A binder to this site had to cover aliphatic and aromatic side chains on a set of strands while accommodating the acidic and basic groups scattered among them and along the adjoining loops and helix. The target was small ribosomal subunit protein bS6 from Katanobacteria, possibly a single domain of it, and the binder was an antibody Fv. Every structure was computed, and each effect reported here came from a model's assessment of the interface, with nothing measured.

Target sequence: MCYNHSDMTKQYELLVIGDQEVEESQFIDDVSAVLLDHAAEINKKSVWGLRTLAYPIKKKNQGRYILFEFESKSPKQIEEIVKGLRIIEAILRFSVVSVKSK

Starting Fv: VH: QVQLVQSGAEVKKPGASVKVSCKASGYILTDPVDSWVRQAPGQGLEWMGWINFDDGATSYNQKLQGRVTMTTDTSTSTAYMELRSLRSDDTAVYYCARSLDPGFLRFEYWGQGTLVTVSS VL: DIVMTQSPDSLAVSLGERATINCKSSQSILNSQFQINLLTWYQQKPGQPPKLLIYWGKRQYSGVPDRFSGSGSGTDFTLTISSLQAEDVAVYYCQSYQGLVVTFGQGTKLEIK

Numbering ran sequentially along each chain, without an antibody scheme. Each design was made from the incumbent, the best so far, and compared with it. The starting Fv could not be placed confidently on the target.

Basically, heavy-chain L29W, D31E and P32E in CDR-H1, with R106E in CDR-H3, pushed predicted binding downward. The set added bulk and negative charge, but neither version had a reliable pose to explain the loss.

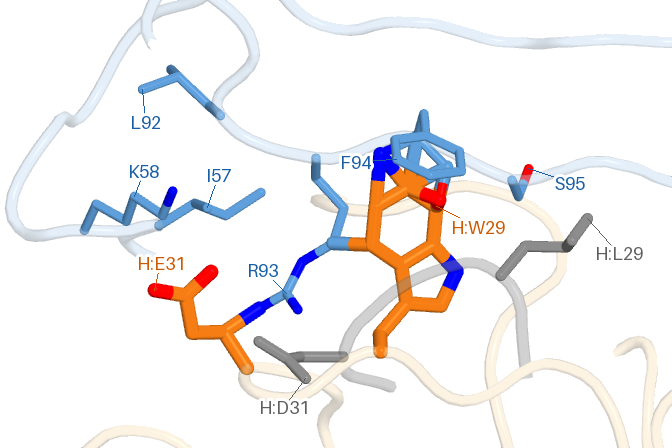
Heavy-chain L29W and D31E near target L92, R93 and F94, with the old binder laid onto the new pose, old side chains in gray, new ones in orange and target residues in blue. Here and below, any dashes link polar atoms that lie close in one sampled model; some don't hold up in repeat predictions, and the text doesn't count them.

Per the model, light-chain F34L probably impaired recognition of the target. CDR-L1 gave up an aromatic ring for a smaller aliphatic group, though the pose remained too uncertain to identify a lost contact.

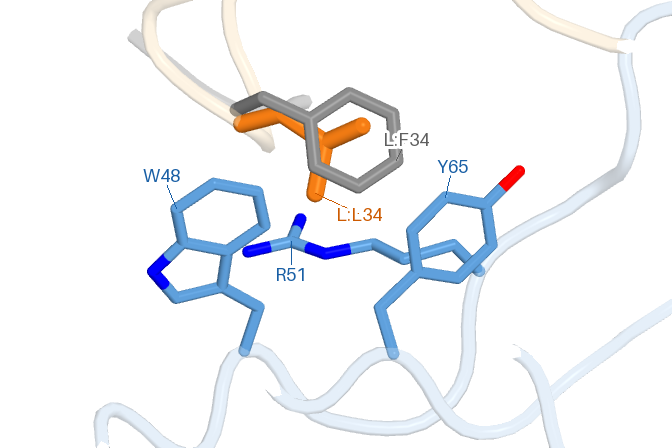
Light-chain F34L with target W48, R51 and Y65.

Applied to this binder, light-chain L100I was predicted to be detrimental to binding. This CDR-L3 replacement only moved a branch closer to the backbone, and no dependable contacts were available to account for it.

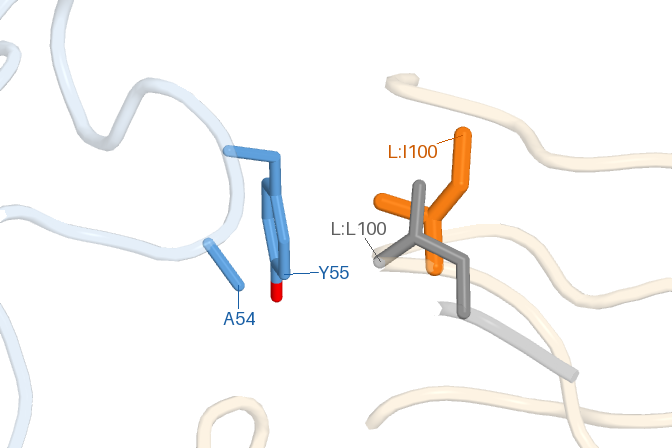
Light-chain L100I with target A54 and Y55.

As for light-chain K58S, the binder was expected to bind about as well as before. Removing this CDR-L2 charge left the pose unresolved, and the replacement was not kept.

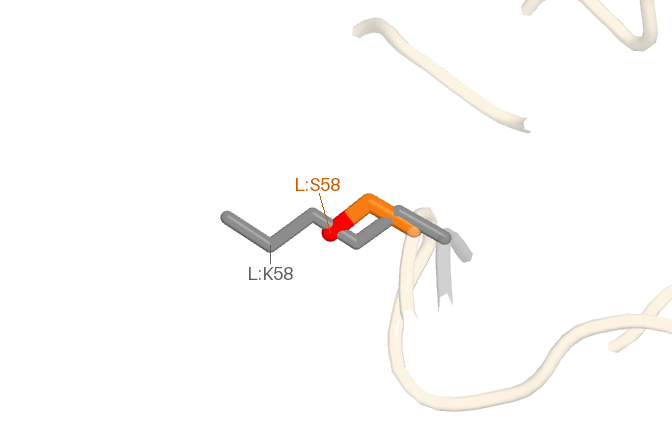
Light-chain K58S, with no target residue close enough to be drawn.

Heavy-chain F104I pushed modelled binding downward. A flat ring in CDR-H3 became a branched aliphatic group, again without a trustworthy pose. The starting Fv remained the incumbent.

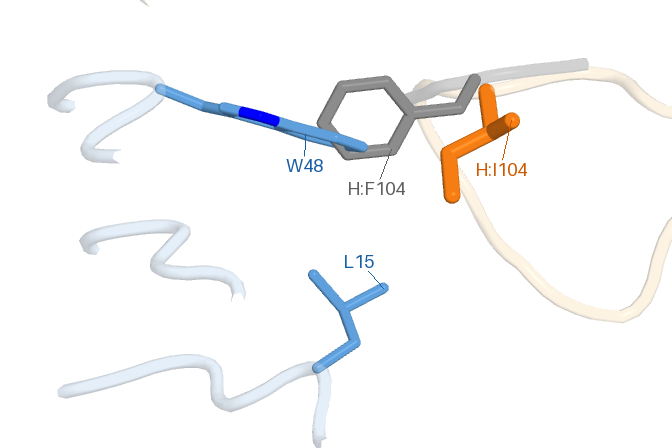
Heavy-chain F104I near target L15 and W48, with the old binder laid onto the new pose.

Per the model, heavy-chain N52D probably enhanced recognition, and by a large margin. A confident pose appeared, in which the new CDR-H2 aspartate formed a salt bridge with target R93 and both hydrogen-bonded to and packed against target Y55. Asparagine and aspartate are nearly the same size, so the added charge beside the arginine was the likely cause. This design became the incumbent.

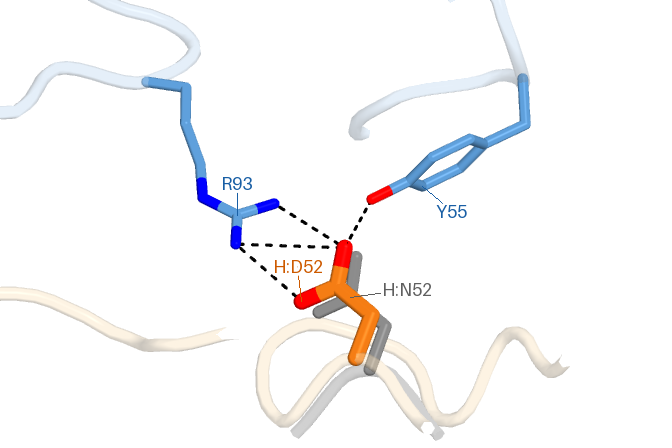
Heavy-chain N52D with target Y55 and R93.

Applied next, light-chain R59K was predicted to be neutral for binding. Either base at this CDR-L2 position formed a salt bridge with target E13, suggesting that the charge mattered more than its shape. Light-chain S62 lost a hydrogen bond to target S98, and the arginine was retained.

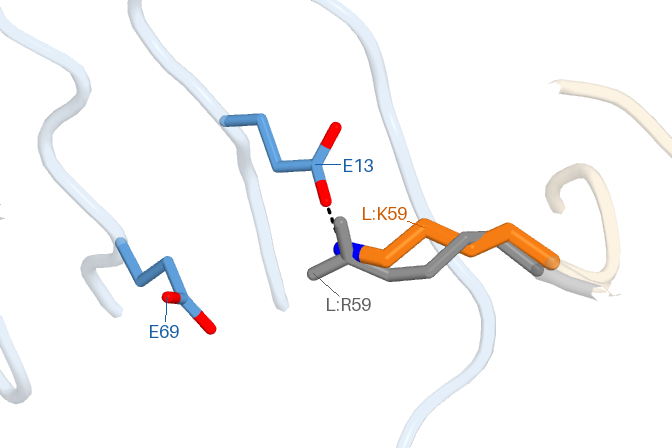
Light-chain R59K with target E13 and E69.

As for heavy-chain D55E, the binder ended up with better predicted binding. The CDR-H2 aspartate had only grazed target P56, whereas glutamate lay against target Y55 and I57 and hydrogen-bonded to the backbone of target K58. The extra methylene apparently supplied the reach. Heavy-chain D54 also gained a salt bridge with target R93, and the replacement was carried forward.

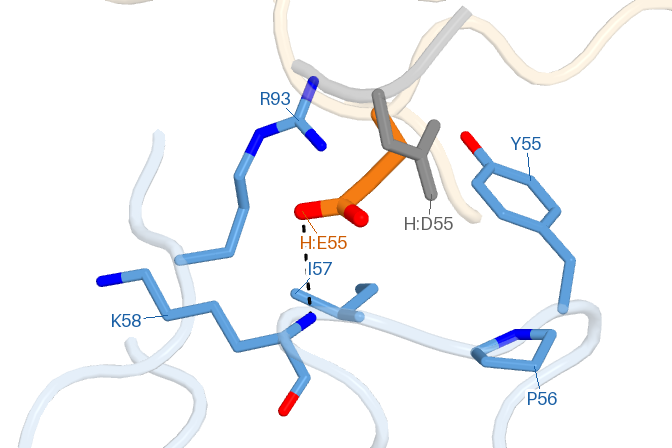
Heavy-chain D55E with target Y55, P56, I57, K58 and R93.

Basically, heavy-chain T30S, W50Y and D52E with light-chain Y55W pushed predicted binding far downward. The pose became unreliable again. In the incumbent, heavy-chain T30 had rested on target F94 and S95, heavy-chain W50 and D52 had engaged target Y55, and D52 had also paired with target R93. Light-chain Y55, a framework residue, had hydrogen-bonded to target E13 and packed on it and V99. Conservative replacements at several contact points were evidently too much together, though none could be singled out.

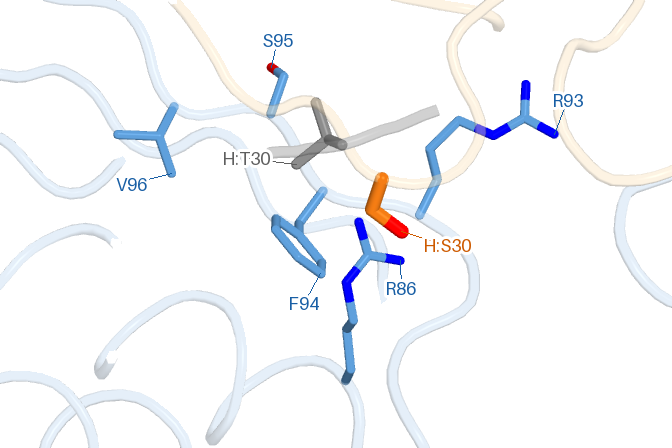
Heavy-chain T30S with target R86, R93, F94, S95 and V96.

Per the model, heavy-chain R106G probably impaired recognition severely. The arginine had only brushed target E13 and V97, so its lost contact hardly explained the size of the drop. Elsewhere, heavy-chain L29 lost its backbone hydrogen bond to target R86, and heavy-chain D54 and P102 lost their hold on target R93, while heavy-chain P32 and L100 settled against that arginine. Glycine may have loosened CDR-H3 and shifted its neighbours.

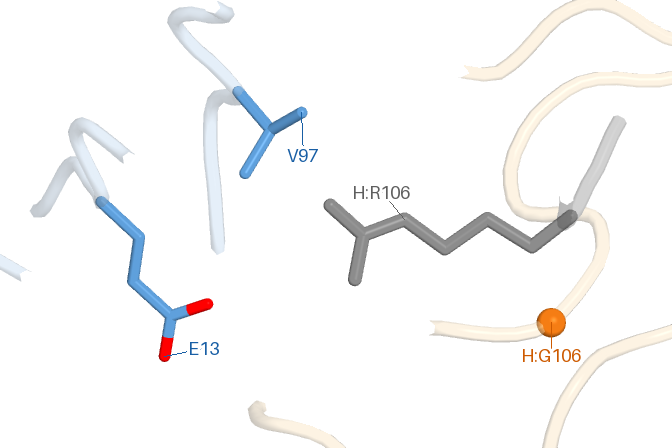
Heavy-chain R106G with target E13 and V97.

Applied together, heavy-chain L29I, E55R and E108S were predicted to be detrimental to binding. Position 29 lost its packing on target V82 and its backbone hydrogen bond to target R86, while position 108 stayed marginal. Arginine at 55 kept contact with target I57 and traded the hydrogen bond to the K58 backbone for one to the L92 backbone. It also put positive charge near target R93, which lost its salt bridge with heavy-chain D54. Repulsion was a plausible contributor, but was not isolated.

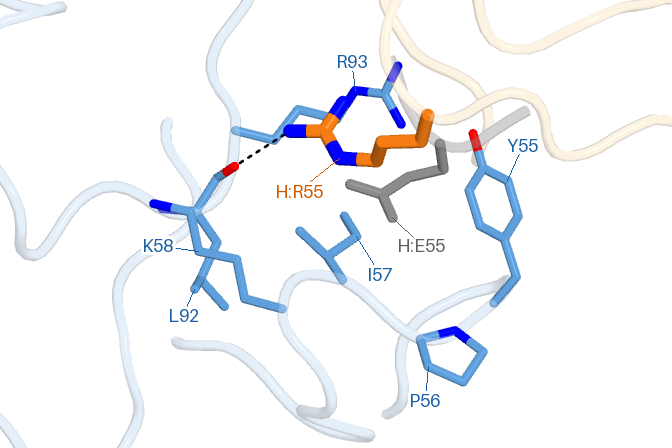
Heavy-chain E55R with target Y55, I57, K58, L92 and R93.

As for heavy-chain P32Q and W50H with light-chain R59K, the modelled binding ended up worse. Glutamine lost the proline's faint contact with target R93, and histidine failed to reproduce the tryptophan's packing on target Y55. Heavy-chain D31 took over a salt bridge to target R93 from D54. Since the lysine still paired with target E13 and had been neutral alone, suspicion fell on the heavy-chain replacements, particularly the smaller ring.

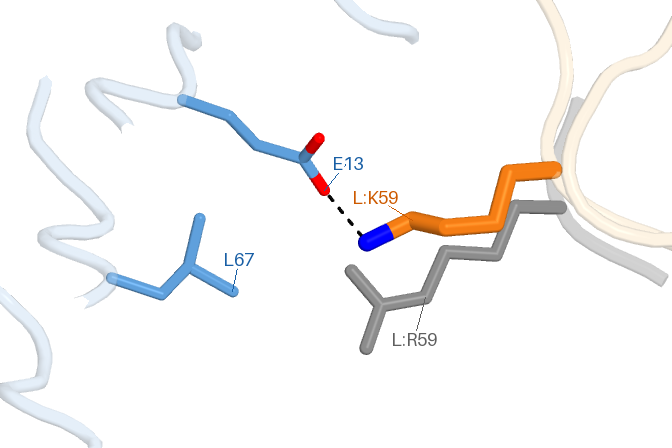
Light-chain R59K with target E13 and L67.

Heavy-chain P32Y and L100M with light-chain Y61A pushed predicted binding upward. Where proline had scarcely reached target R93, tyrosine packed against it and hydrogen-bonded to the backbone of target F94. Methionine, like leucine, touched the strand only lightly, and the alanine gave up packing on target V97. The new tyrosine offered the clearest explanation, although it was not tested alone. All three replacements entered the incumbent, despite the loss of the salt bridge between heavy-chain D54 and target R93.

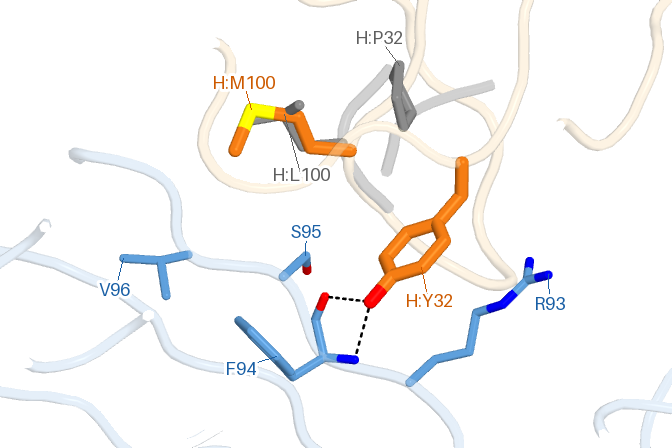
Heavy-chain L100M and P32Y with target R93, F94, S95 and V96.

Per the model, heavy-chain P102N and F104M with light-chain Q33E and R59Q probably impaired recognition. Asparagine exchanged the proline's packing on target L15, I17 and R93 for packing and a hydrogen bond on target Y55. Methionine still met target W48 but missed L15 and Y65, which phenylalanine had covered. In the light chain, E33 kept the hydrogen bonds to target R51 and T52 but no longer packed on R51, and Q59 could not form the salt bridge to target E13. Reduced nonpolar coverage and the missing charge pair could both have contributed.

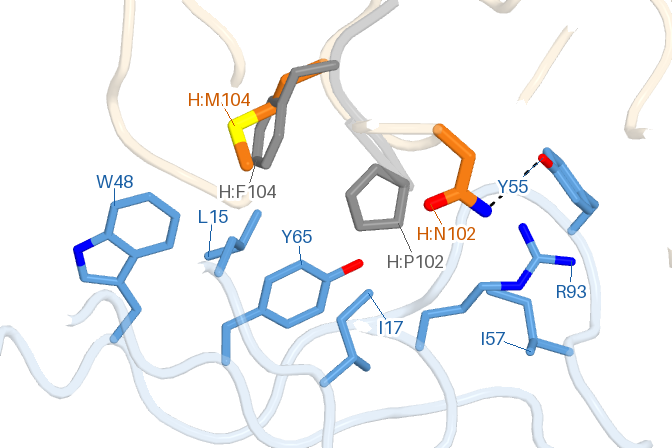
Heavy-chain P102N and F104M with target L15, I17, W48, Y55 and Y65.

Applied to the same incumbent, heavy-chain Y27L and D54N with light-chain R59K were predicted to be neutral for binding. Leucine packed on target E79 as tyrosine had, position 54 still only skimmed target R93, and lysine preserved the salt bridge to target E13. The unchanged contacts matched the outcome, and nothing was carried forward.

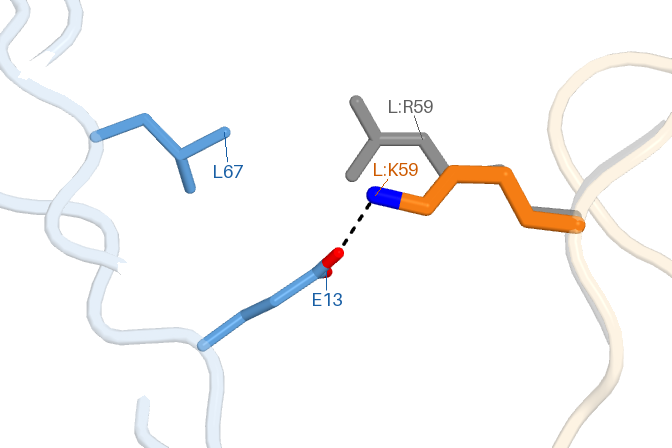
Light-chain R59K with target E13 and L67.

As for heavy-chain A57V, G103P, R106Y and E108D, the binder was expected to bind better. Valine offered a larger nonpolar group to target Y55, on which alanine had already rested. Position 103 made no lasting contact, and 106 and 108 remained peripheral, so any benefit there may have come from shaping CDR-H3. Heavy-chain Y32 gained packing on target S95 and a hydrogen bond to the V96 backbone, while heavy-chain L29 let go of target V82 and R86, and T30 of F94. The set was kept, with no member individually credited.

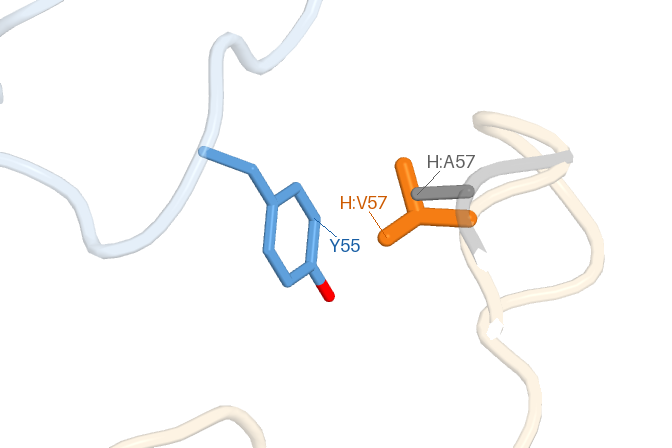
Heavy-chain A57V with target Y55.

Basically, heavy-chain W50L with light-chain Y55L and A61G pushed predicted binding sharply downward. Both leucines lost steady contact where the aromatic rings had engaged the target, the heavy-chain one at target Y55 and the light-chain one at E13 and V99. Nearby, light-chain Q60 lost its backbone hydrogen bond with target K100, and light-chain S62 came away from V99. Removing the rings probably did most of the harm, though the glycine may have contributed.

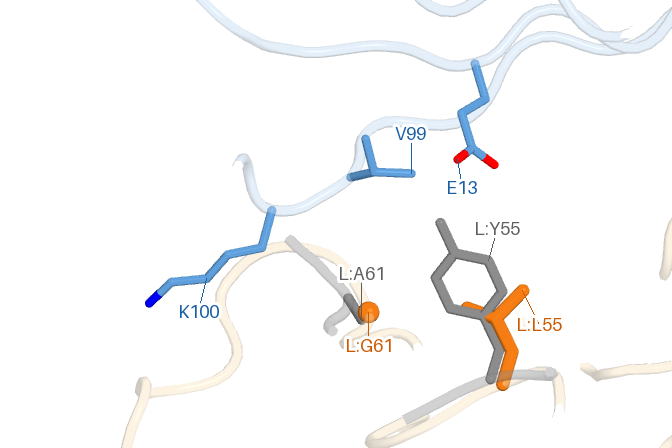
Light-chain Y55L and A61G with target E13, V99 and K100.

The best design overall carried heavy-chain P32Y, N52D, D55E, A57V, L100M, G103P, R106Y and E108D, plus light-chain Y61A. It had a confident modelled interface and far better predicted binding than the start.

Final Fv: VH: QVQLVQSGAEVKKPGASVKVSCKASGYILTDYVDSWVRQAPGQGLEWMGWIDFDEGVTSYNQKLQGRVTMTTDTSTSTAYMELRSLRSDDTAVYYCARSMDPPFLYFDYWGQGTLVTVSS VL: DIVMTQSPDSLAVSLGERATINCKSSQSILNSQFQINLLTWYQQKPGQPPKLLIYWGKRQASGVPDRFSGSGSGTDFTLTISSLQAEDVAVYYCQSYQGLVVTFGQGTKLEIK

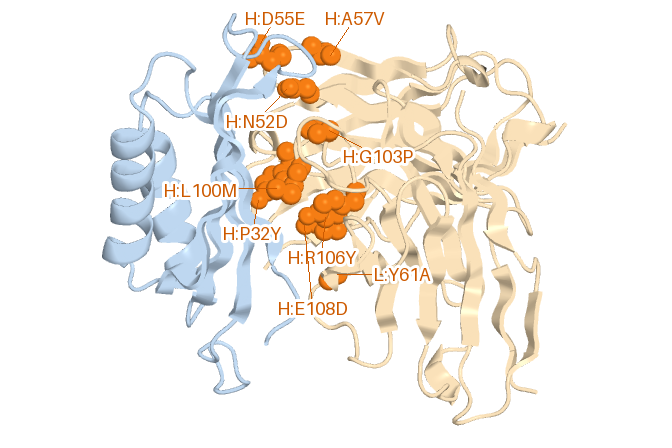
The whole final complex, with the target pale blue, the binder pale orange and side chains that differ from the start as orange spheres.

The predictions most clearly favored acids in CDR-H2: aspartate at heavy-chain 52, between target R93 and Y55, and glutamate at 55, long enough to reach the target K58 backbone. In the final model, heavy-chain D101 also paired with target R93, and heavy-chain W50, V57 and P102 gathered around target Y55. Aromatic side chains suited the exposed strands, with heavy-chain F104 and light-chain F34 and W56 around target W48, heavy-chain Y32 along target S95 and V96, and light-chain Y55 on target E13 and V99. Light-chain 59 appeared to need a positive charge facing target E13, from either arginine or lysine.

The predictions disfavored glycine at heavy-chain 106 and aliphatic substitutes for heavy-chain F104 or light-chain F34. On weaker evidence, drawn only from combined replacements, they also argued against positive charge near target R93 and against altering the rings at heavy-chain 50 and light-chain 55.